# Designing a nanobody against Rnk

The target is the RNA polymerase-binding protein Rnk from Cytophagales.

Target sequence: MNTLIISRLDYQRLQQWIGRAKTDFNFSNNQTNEILRTVNEATLLDPADMPADVVTMNSRVRLTYPESNHTLEVQLVYPELANIEKKRISIFAPLAVAILGCRQGTLTKMNTPNGTVTIKIEEVIYQPEAAGHMAL

Starting nanobody, numbered sequentially rather than by an antibody scheme: QVQLAESGGGLVQPGGSLRLSCSASGGFSLADSVGWYRQAPGKQRELVASIDFLIPGKTNYADSVKGRFTISRDNVEKRVYLEMNNLKPEDTAVYYCNAGVDGREYWGQGTQVTVSS

Predicted complex (target, then binder):
Amino acid sequence: MNTLIISRLDYQRLQQWIGRAKTDFNFSNNQTNEILRTVNEATLLDPADMPADVVTMNSRVRLTYPESNHTLEVQLVYPELANIEKKRISIFAPLAVAILGCRQGTLTKMNTPNGTVTIKIEEVIYQPEAAGHMAL
Amino acid sequence: QVQLAESGGGLVQPGGSLRLSCSASGGFSLADSVGWYRQAPGKQRELVASIDFLIPGKTNYADSVKGRFTISRDNVEKRVYLEMNNLKPEDTAVYYCNAGVDGREYWGQGTQVTVSS
Repeated sequence: MNTLIISRLDYQRLQQWIGRAKTDFNFSNNQTNEILRTVNEATLLDPADMPADVVTMNSRVRLTYPESNHTLEVQLVYPELANIEKKRISIFAPLAVAILGCRQGTLTKMNTPNGTVTIKIEEVIYQPEAAGHMAL
Repeated sequence: QVQLAESGGGLVQPGGSLRLSCSASGGFSLADSVGWYRQAPGKQRELVASIDFLIPGKTNYADSVKGRFTISRDNVEKRVYLEMNNLKPEDTAVYYCNAGVDGREYWGQGTQVTVSS
């Protein structure tokens, strides 16, 4: 079992968004409970201590789908900045939940209506913590 | 809140063609996927085709429609289409547009497709 790593800053922001999810964005209990479980089970580190190869909020990452050989670059953002055409996915998207806190080189799984999809974290292209962009 | 609207259903003879169209309030800017489902009388709703909005060119089709149906998106018109060719009586159903947004599913009201001689 891989332990997920989330920064204390991202933890605080995610808790605020989870609290708003049912009132402002009409998310189901299943979605909020899954995110909450992931966040509460994670190892928390200060932003300065985050390993550079961990997917964090506002990170841009390259993913591969080993079963189909597709490749995708996405950026994880908070919901106000989401834009699928620009490959900015919100933390509430199933793909974002599947990869947040994972280390580069690991495999994770995402549930879809048509089954489970395996995803590899191929590269963390940009991580705010590693770039010194802590105010994001 | 995404509101979906389907159009293009109707009555057609076996071997005929129809094109269904789906639009969304505010377009599909937040949708990560769009799909077409169908439900025949007395049967469960089943996936017919889906298109992924994150992975270019990624589509999925039910085995029963492969080679006959094509799902596509038009980013200028902000619509998703289901082109249905070589229609069979077994394709008779209410067809529903479905959009996935942040793990939530939104459904249209459905459009009837009837294939009858």

Every structure and outcome here is a computed prediction, not a laboratory measurement.

## Step 1: positions 31 and 55

Do A to W at position 31 and I to M at position 55 make the nanobody bind the target better?

Result: No, predicted binding is far worse. In the starting design, binder A31 in CDR1 only grazes target I84, while I55 in CDR2 rests against target Y65 and H70. The variant has no reliable pose, so the loss cannot be traced to either replacement. The starting design remains the current lead.

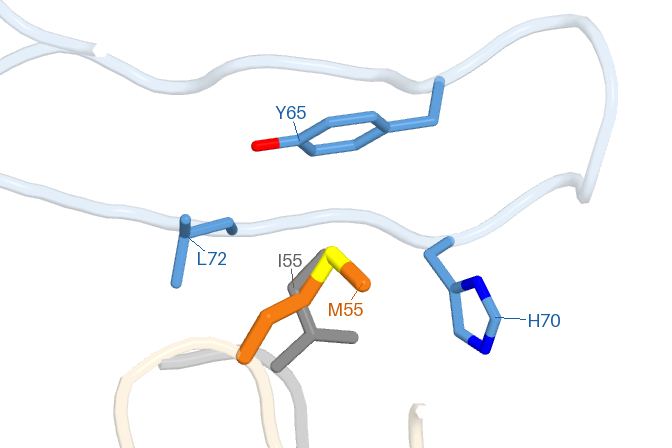
I to M at position 55 near target Y65, H70 and L72, with the variant laid onto the earlier pose (old side chain gray, new orange, target residues blue). The close-ups each come from a single predicted structure, whose polar contacts are dashed; a bond that most other predictions lack is treated as absent in the text.

## Step 2: position 100

Should we expect G to R at position 100 to boost binding?

Result: No, expect about the same binding. Binder G100 in CDR3 has no consistent contact with the target. The arginine just reaches target P113, and the nanobody sits in a different pose. The replacement is not kept.

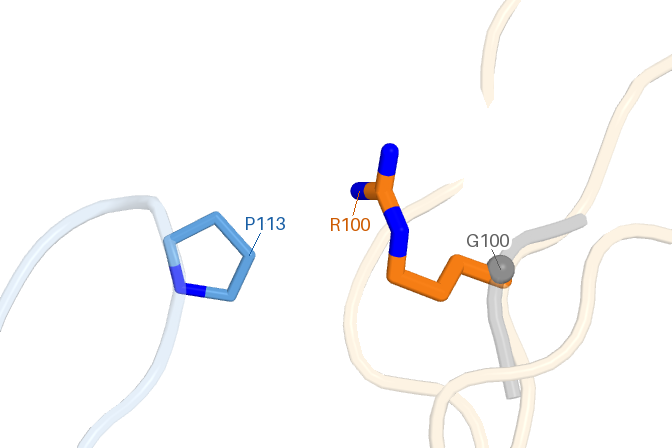
G to R at position 100 near target P113, with the old binder laid onto the new pose.

## Step 3: positions 30 and 102

Do L to V at position 30 and D to T at position 102 improve binding to the target?

Result: No, they make predicted binding much worse. Binder L30 lies against target A82. Binder D102 contacts target F27 and F92, hydrogen bonds to S90 and makes a backbone hydrogen bond to Q31. Both new side chains branch close to the backbone and may fit poorly, but the variant cannot be placed with confidence. Neither is kept.

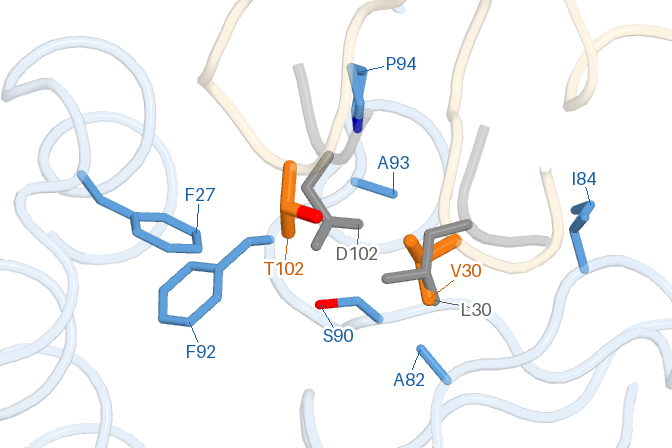
L to V at position 30 and D to T at position 102, with target F27, A82, S90 and F92.

## Step 4: positions 29 and 30

Do S to T at position 29 and L to M at position 30 make the binder–target association less stable?

Result: Yes, the modelled association becomes far less stable. In the current lead, binder S29 and target I84 share a hydrogen bond between their backbones, and binder L30 meets target A82. These mild replacements leave no dependable pose, suggesting that this part of CDR1 is sensitive to shape. Both are dropped.

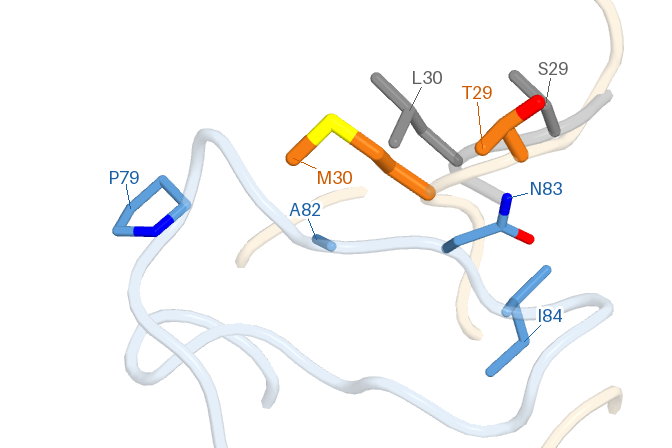
S to T at position 29 and L to M at position 30, with target P79, A82, N83 and I84.

## Step 5: positions 103 and 105

How is binding affected by G to N at position 103 and E to Q at position 105?

Result: Hardly at all, in the prediction. Binder N103 skims target Q31, F92 and P94, as the glycine does. Binder position 105 gives up a faint contact with target P113, and binder D102 loses its backbone hydrogen bond to target Q31. Both edited positions seem peripheral, and the current lead stands.

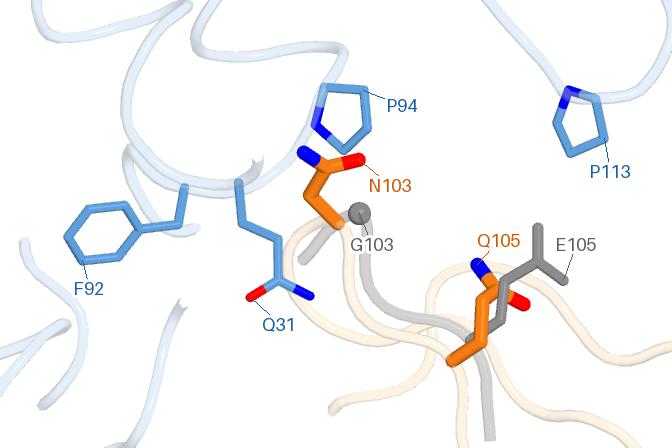
G to N at position 103 and E to Q at position 105, with target Q31, F92, P94 and P113.

## Step 6: positions 32 and 102

Do D to F at position 32 and D to L at position 102 make the nanobody bind better?

Result: No, it is predicted to bind far worse. Binder D32 lightly touches target I84 and P94, and D102 hydrogen bonds to target S90. A leucine side chain cannot form that bond, and phenylalanine may crowd its neighbours, though without a credible pose these remain guesses. The pair is discarded.

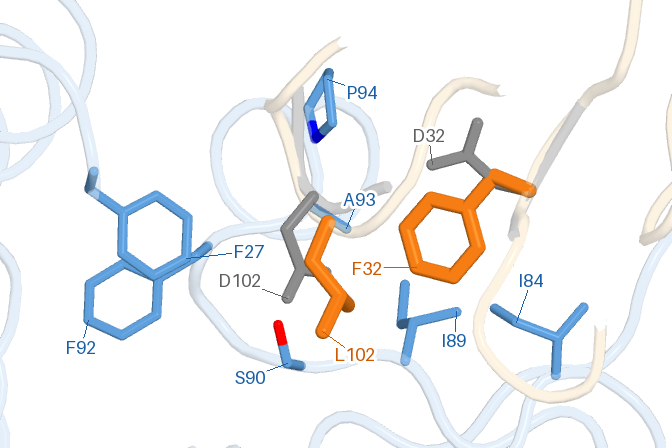
D to F at position 32 and D to L at position 102, laid onto the earlier pose near target I84, S90, F92 and P94.

## Step 7: positions 102 and 104

Should we expect D to W at position 102 and R to A at position 104 to boost binding?

Result: Yes, a boost is predicted. Binder W102 gives up the aspartate's hydrogen bonds but spreads across target F27, P79, S90, F92 and A93, a mostly nonpolar patch that plausibly suits a broad ring. Alanine loses binder R104's contacts with target F27 and Q31 and its hydrogen bonds to the backbone of F25 and N26.

The pose also shifts. Binder L54 leaves target L72, K87 and I89 for L95 and a backbone hydrogen bond to Y65, while binder S29 picks up target N83. The replacements enter the current lead together.

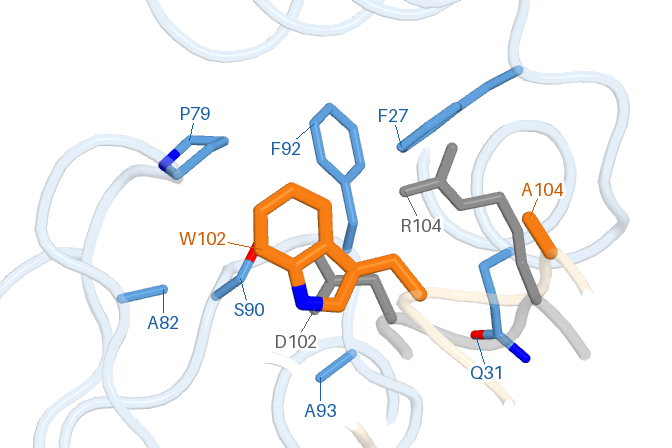
D to W at position 102 and R to A at position 104, with target F27, Q31, P79, S90, F92 and A93.

## Step 8: positions 55 and 58

Do I to V at position 55 and K to S at position 58 improve binding to the target?

Result: Yes, computed binding improves. Binder I55 touches target Y65 and M110. The smaller valine keeps Y65, and binder L54 takes over M110, perhaps because it has more room. Binder P56 loses a backbone hydrogen bond to target H70. Neither lysine nor serine at position 58 holds a contact, so that replacement's share is unclear. Both are carried forward.

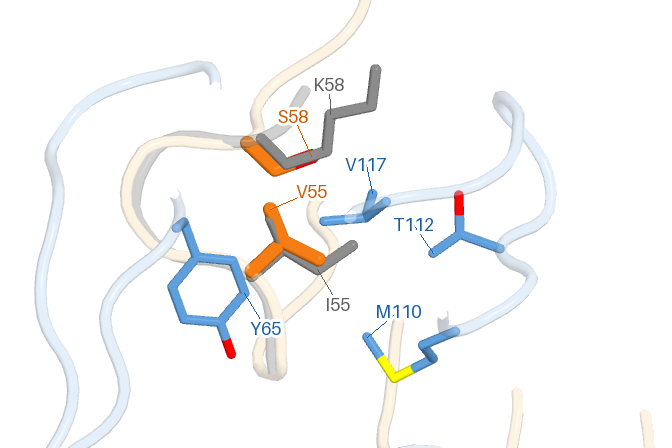
I to V at position 55 and K to S at position 58, with target Y65, M110, T112 and V117.

## Step 9: position 102

Does W to M at position 102 make the association less stable?

Result: Yes, it is predicted to be less stable. Binder W102 now covers target F25 as well. Methionine retains target F25, F27, S90 and F92, but loses P79, A93 and a backbone hydrogen bond to Q31. A flexible chain probably fills the patch less well than the ring. New contacts elsewhere, including binder D32 with target P94 and binder N60 with target N114, do not compensate. Tryptophan stays.

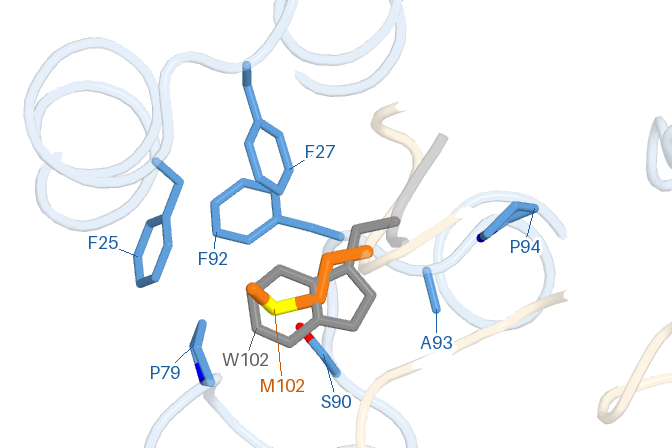
W to M at position 102, with target F25, F27, P79, S90, F92 and A93.

## Step 10: position 100

How is binding affected by G to R at position 100 in the current lead?

Result: Positively, according to the prediction. Where glycine makes no lasting contact, arginine lies against target P113. Binder D32 also gains target P94, and framework N60 hydrogen bonds to target N114. The same replacement is neutral in step 2, so its value seems to depend on the intervening changes, which may bring P113 within better reach. R100 joins the current lead.

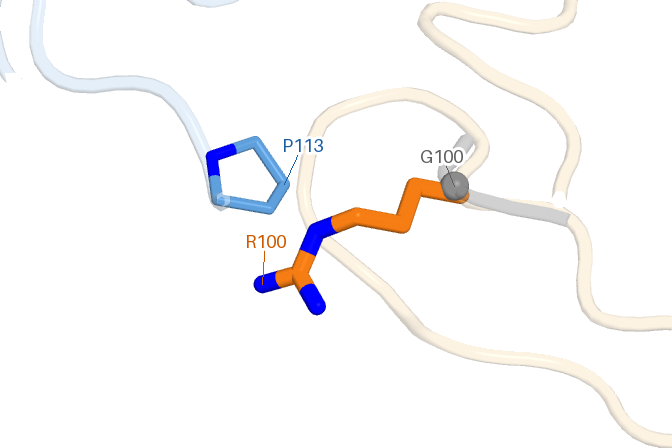
G to R at position 100 beside target P113.

## Step 11: positions 32 and 104

Do D to N at position 32 and A to M at position 104 make the nanobody bind better?

Result: No, predicted binding falls sharply. Binder D32 sits against target P94, while A104 only brushes target Q31. One replacement removes a charge and the other adds bulk, but no trustworthy pose emerges to show which matters. Neither is adopted.

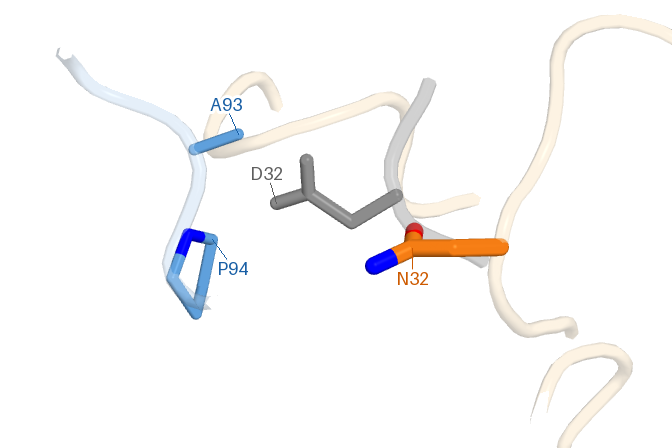
D to N at position 32 near target A93 and P94.

## Step 12: positions 56 and 102

Should we expect P to Q at position 56 and W to N at position 102 to boost binding?

Result: No, expect a steep decline. Binder P56 nestles against target Y65, H70 and L72, and W102 covers the patch around target F27 and F92. Exchanging both rings for polar amides probably sacrifices nonpolar packing, although the variant's placement is too uncertain to show this. The current lead is unchanged.

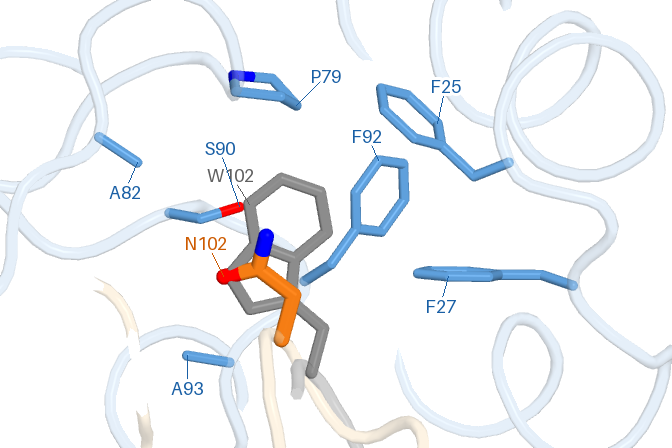
W to N at position 102, laid onto the earlier pose near target F25, F27, P79 and F92.

## Step 13: position 102

Does W to D at position 102 improve binding to the target?

Result: No, it makes modelled binding worse. The restored aspartate touches target F92 and forms hydrogen bonds with Q31 and the backbone of A93, but loses the packing against F25, F27, P79 and S90. Binder S29 also moves from target N83 to E85. This single replacement suggests that broad coverage is worth more here than those polar bonds. W102 is retained.

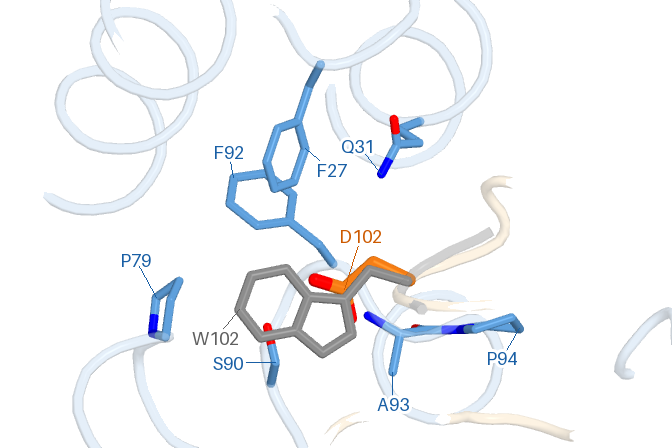
W to D at position 102, with target F27, Q31, P79, F92 and A93.

## Step 14: position 54

Does L to I at position 54 make the association less stable?

Result: Yes, its predicted stability drops greatly. Both residues make a backbone hydrogen bond to target Y65 and touch L95, but isoleucine trades target P94 and M110 for I84. Framework N75 also loses target E85. Since the two side chains match in size, the position of the branch is the likely cause. Leucine stays.

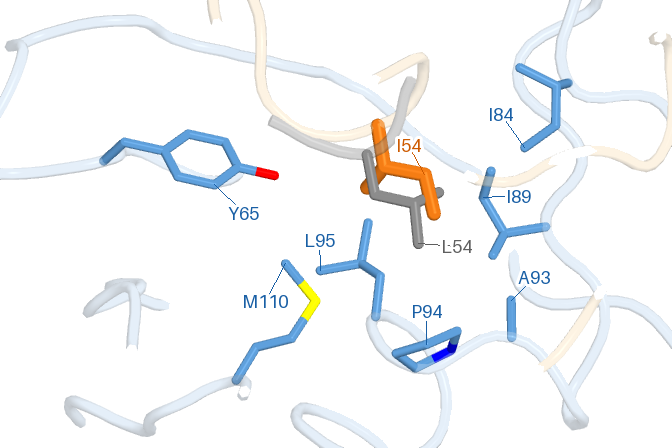
L to I at position 54, with target Y65, I84, P94, L95 and M110.

## Step 15: positions 55 and 102

How is binding affected by V to I at position 55 and W to D at position 102?

Result: Very negatively, in the prediction. Binder D102 keeps target F27 and F92 and hydrogen bonds to S90 and the backbone of A93, but loses F25 and P79. Binder I55 adds target M110 to Y65 and V117, while binder L54 loses target M110 and P94. The decline exceeds that of aspartate alone in step 13, hinting that isoleucine displaces its neighbour from M110. Both are rejected.

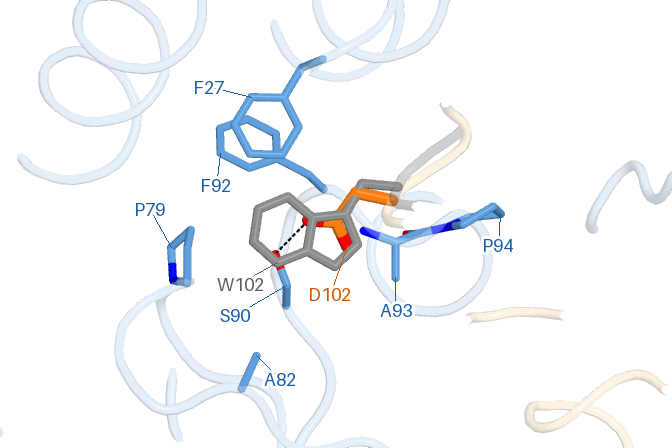
W to D at position 102, with target F27, P79, S90, F92 and A93.

## Step 16: positions 55 and 102

Do V to M at position 55 and W to Y at position 102 make the nanobody bind better?

Result: No, it is computed to bind worse. The pose changes, and binder M55 keeps target V117 but loses Y65. Binder Y102 leaves the tryptophan's patch for target L72, I84, I89 and L95, with hydrogen bonds to the backbones of I84 and L95. Either replacement could drive the move, and neither is carried forward.

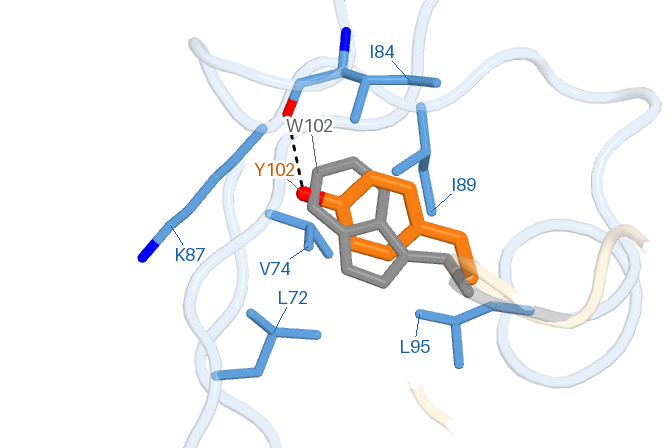
W to Y at position 102 near target L72, I84, I89 and L95, with the old binder laid onto the new pose.

## Step 17: positions 100 and 101

Should we expect R to V at position 100 and V to Y at position 101 to boost binding?

Result: No, expect a large decline. Binder R100 leans on target P113 and V101 grazes target Q31, whereas neither new residue keeps a steady contact. Binder V55 also loses target V117, and N60 loses its hydrogen bond to target N114, so the disturbance appears to spread beyond CDR3. The current lead stands.

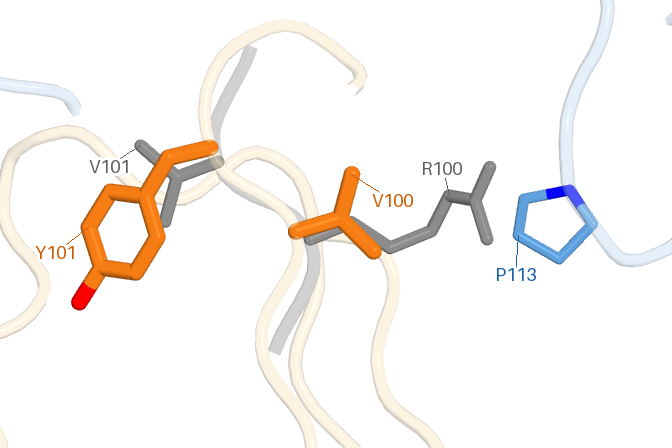
R to V at position 100 and V to Y at position 101 near target P113.

## The final design and what Rnk wants

The best design overall comes from step 10: QVQLAESGGGLVQPGGSLRLSCSASGGFSLADSVGWYRQAPGKQRELVASIDFLVPGSTNYADSVKGRFTISRDNVEKRVYLEMNNLKPEDTAVYYCNARVWGAEYWGQGTQVTVSS

It carries I to V at position 55, K to S at position 58, G to R at position 100, D to W at position 102 and R to A at position 104. Its interface is modelled with confidence, and its predicted binding is far better than at the start.

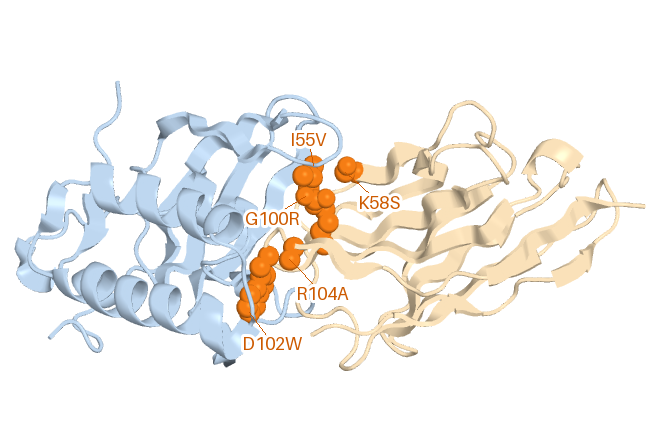
The whole final complex, with the target pale blue, the binder pale orange and side chains that differ from the start as orange spheres.

In CDR3, the predictions favor tryptophan at position 102, covering target F25, F27, P79, S90, F92 and A93. With the other retained replacements present, they also favor a long arginine at position 100 against target P113.

In CDR2, they favor nonpolar side chains of particular shapes: leucine at 54 against target P94, L95 and M110, a compact valine at 55 against Y65 and V117, and proline at 56 against Y65, H70 and L72. Around these, binder S29 pairs with the backbone of target I84, L30 meets target A82, D32 meets target P94, and the polar S50 and N60 hydrogen bond to target N114.

The predictions argue against methionine or aspartate at binder position 102 and isoleucine at 54. They also counsel caution at positions 29 to 32, where every variant loses a reliable pose, although none tests a single replacement alone.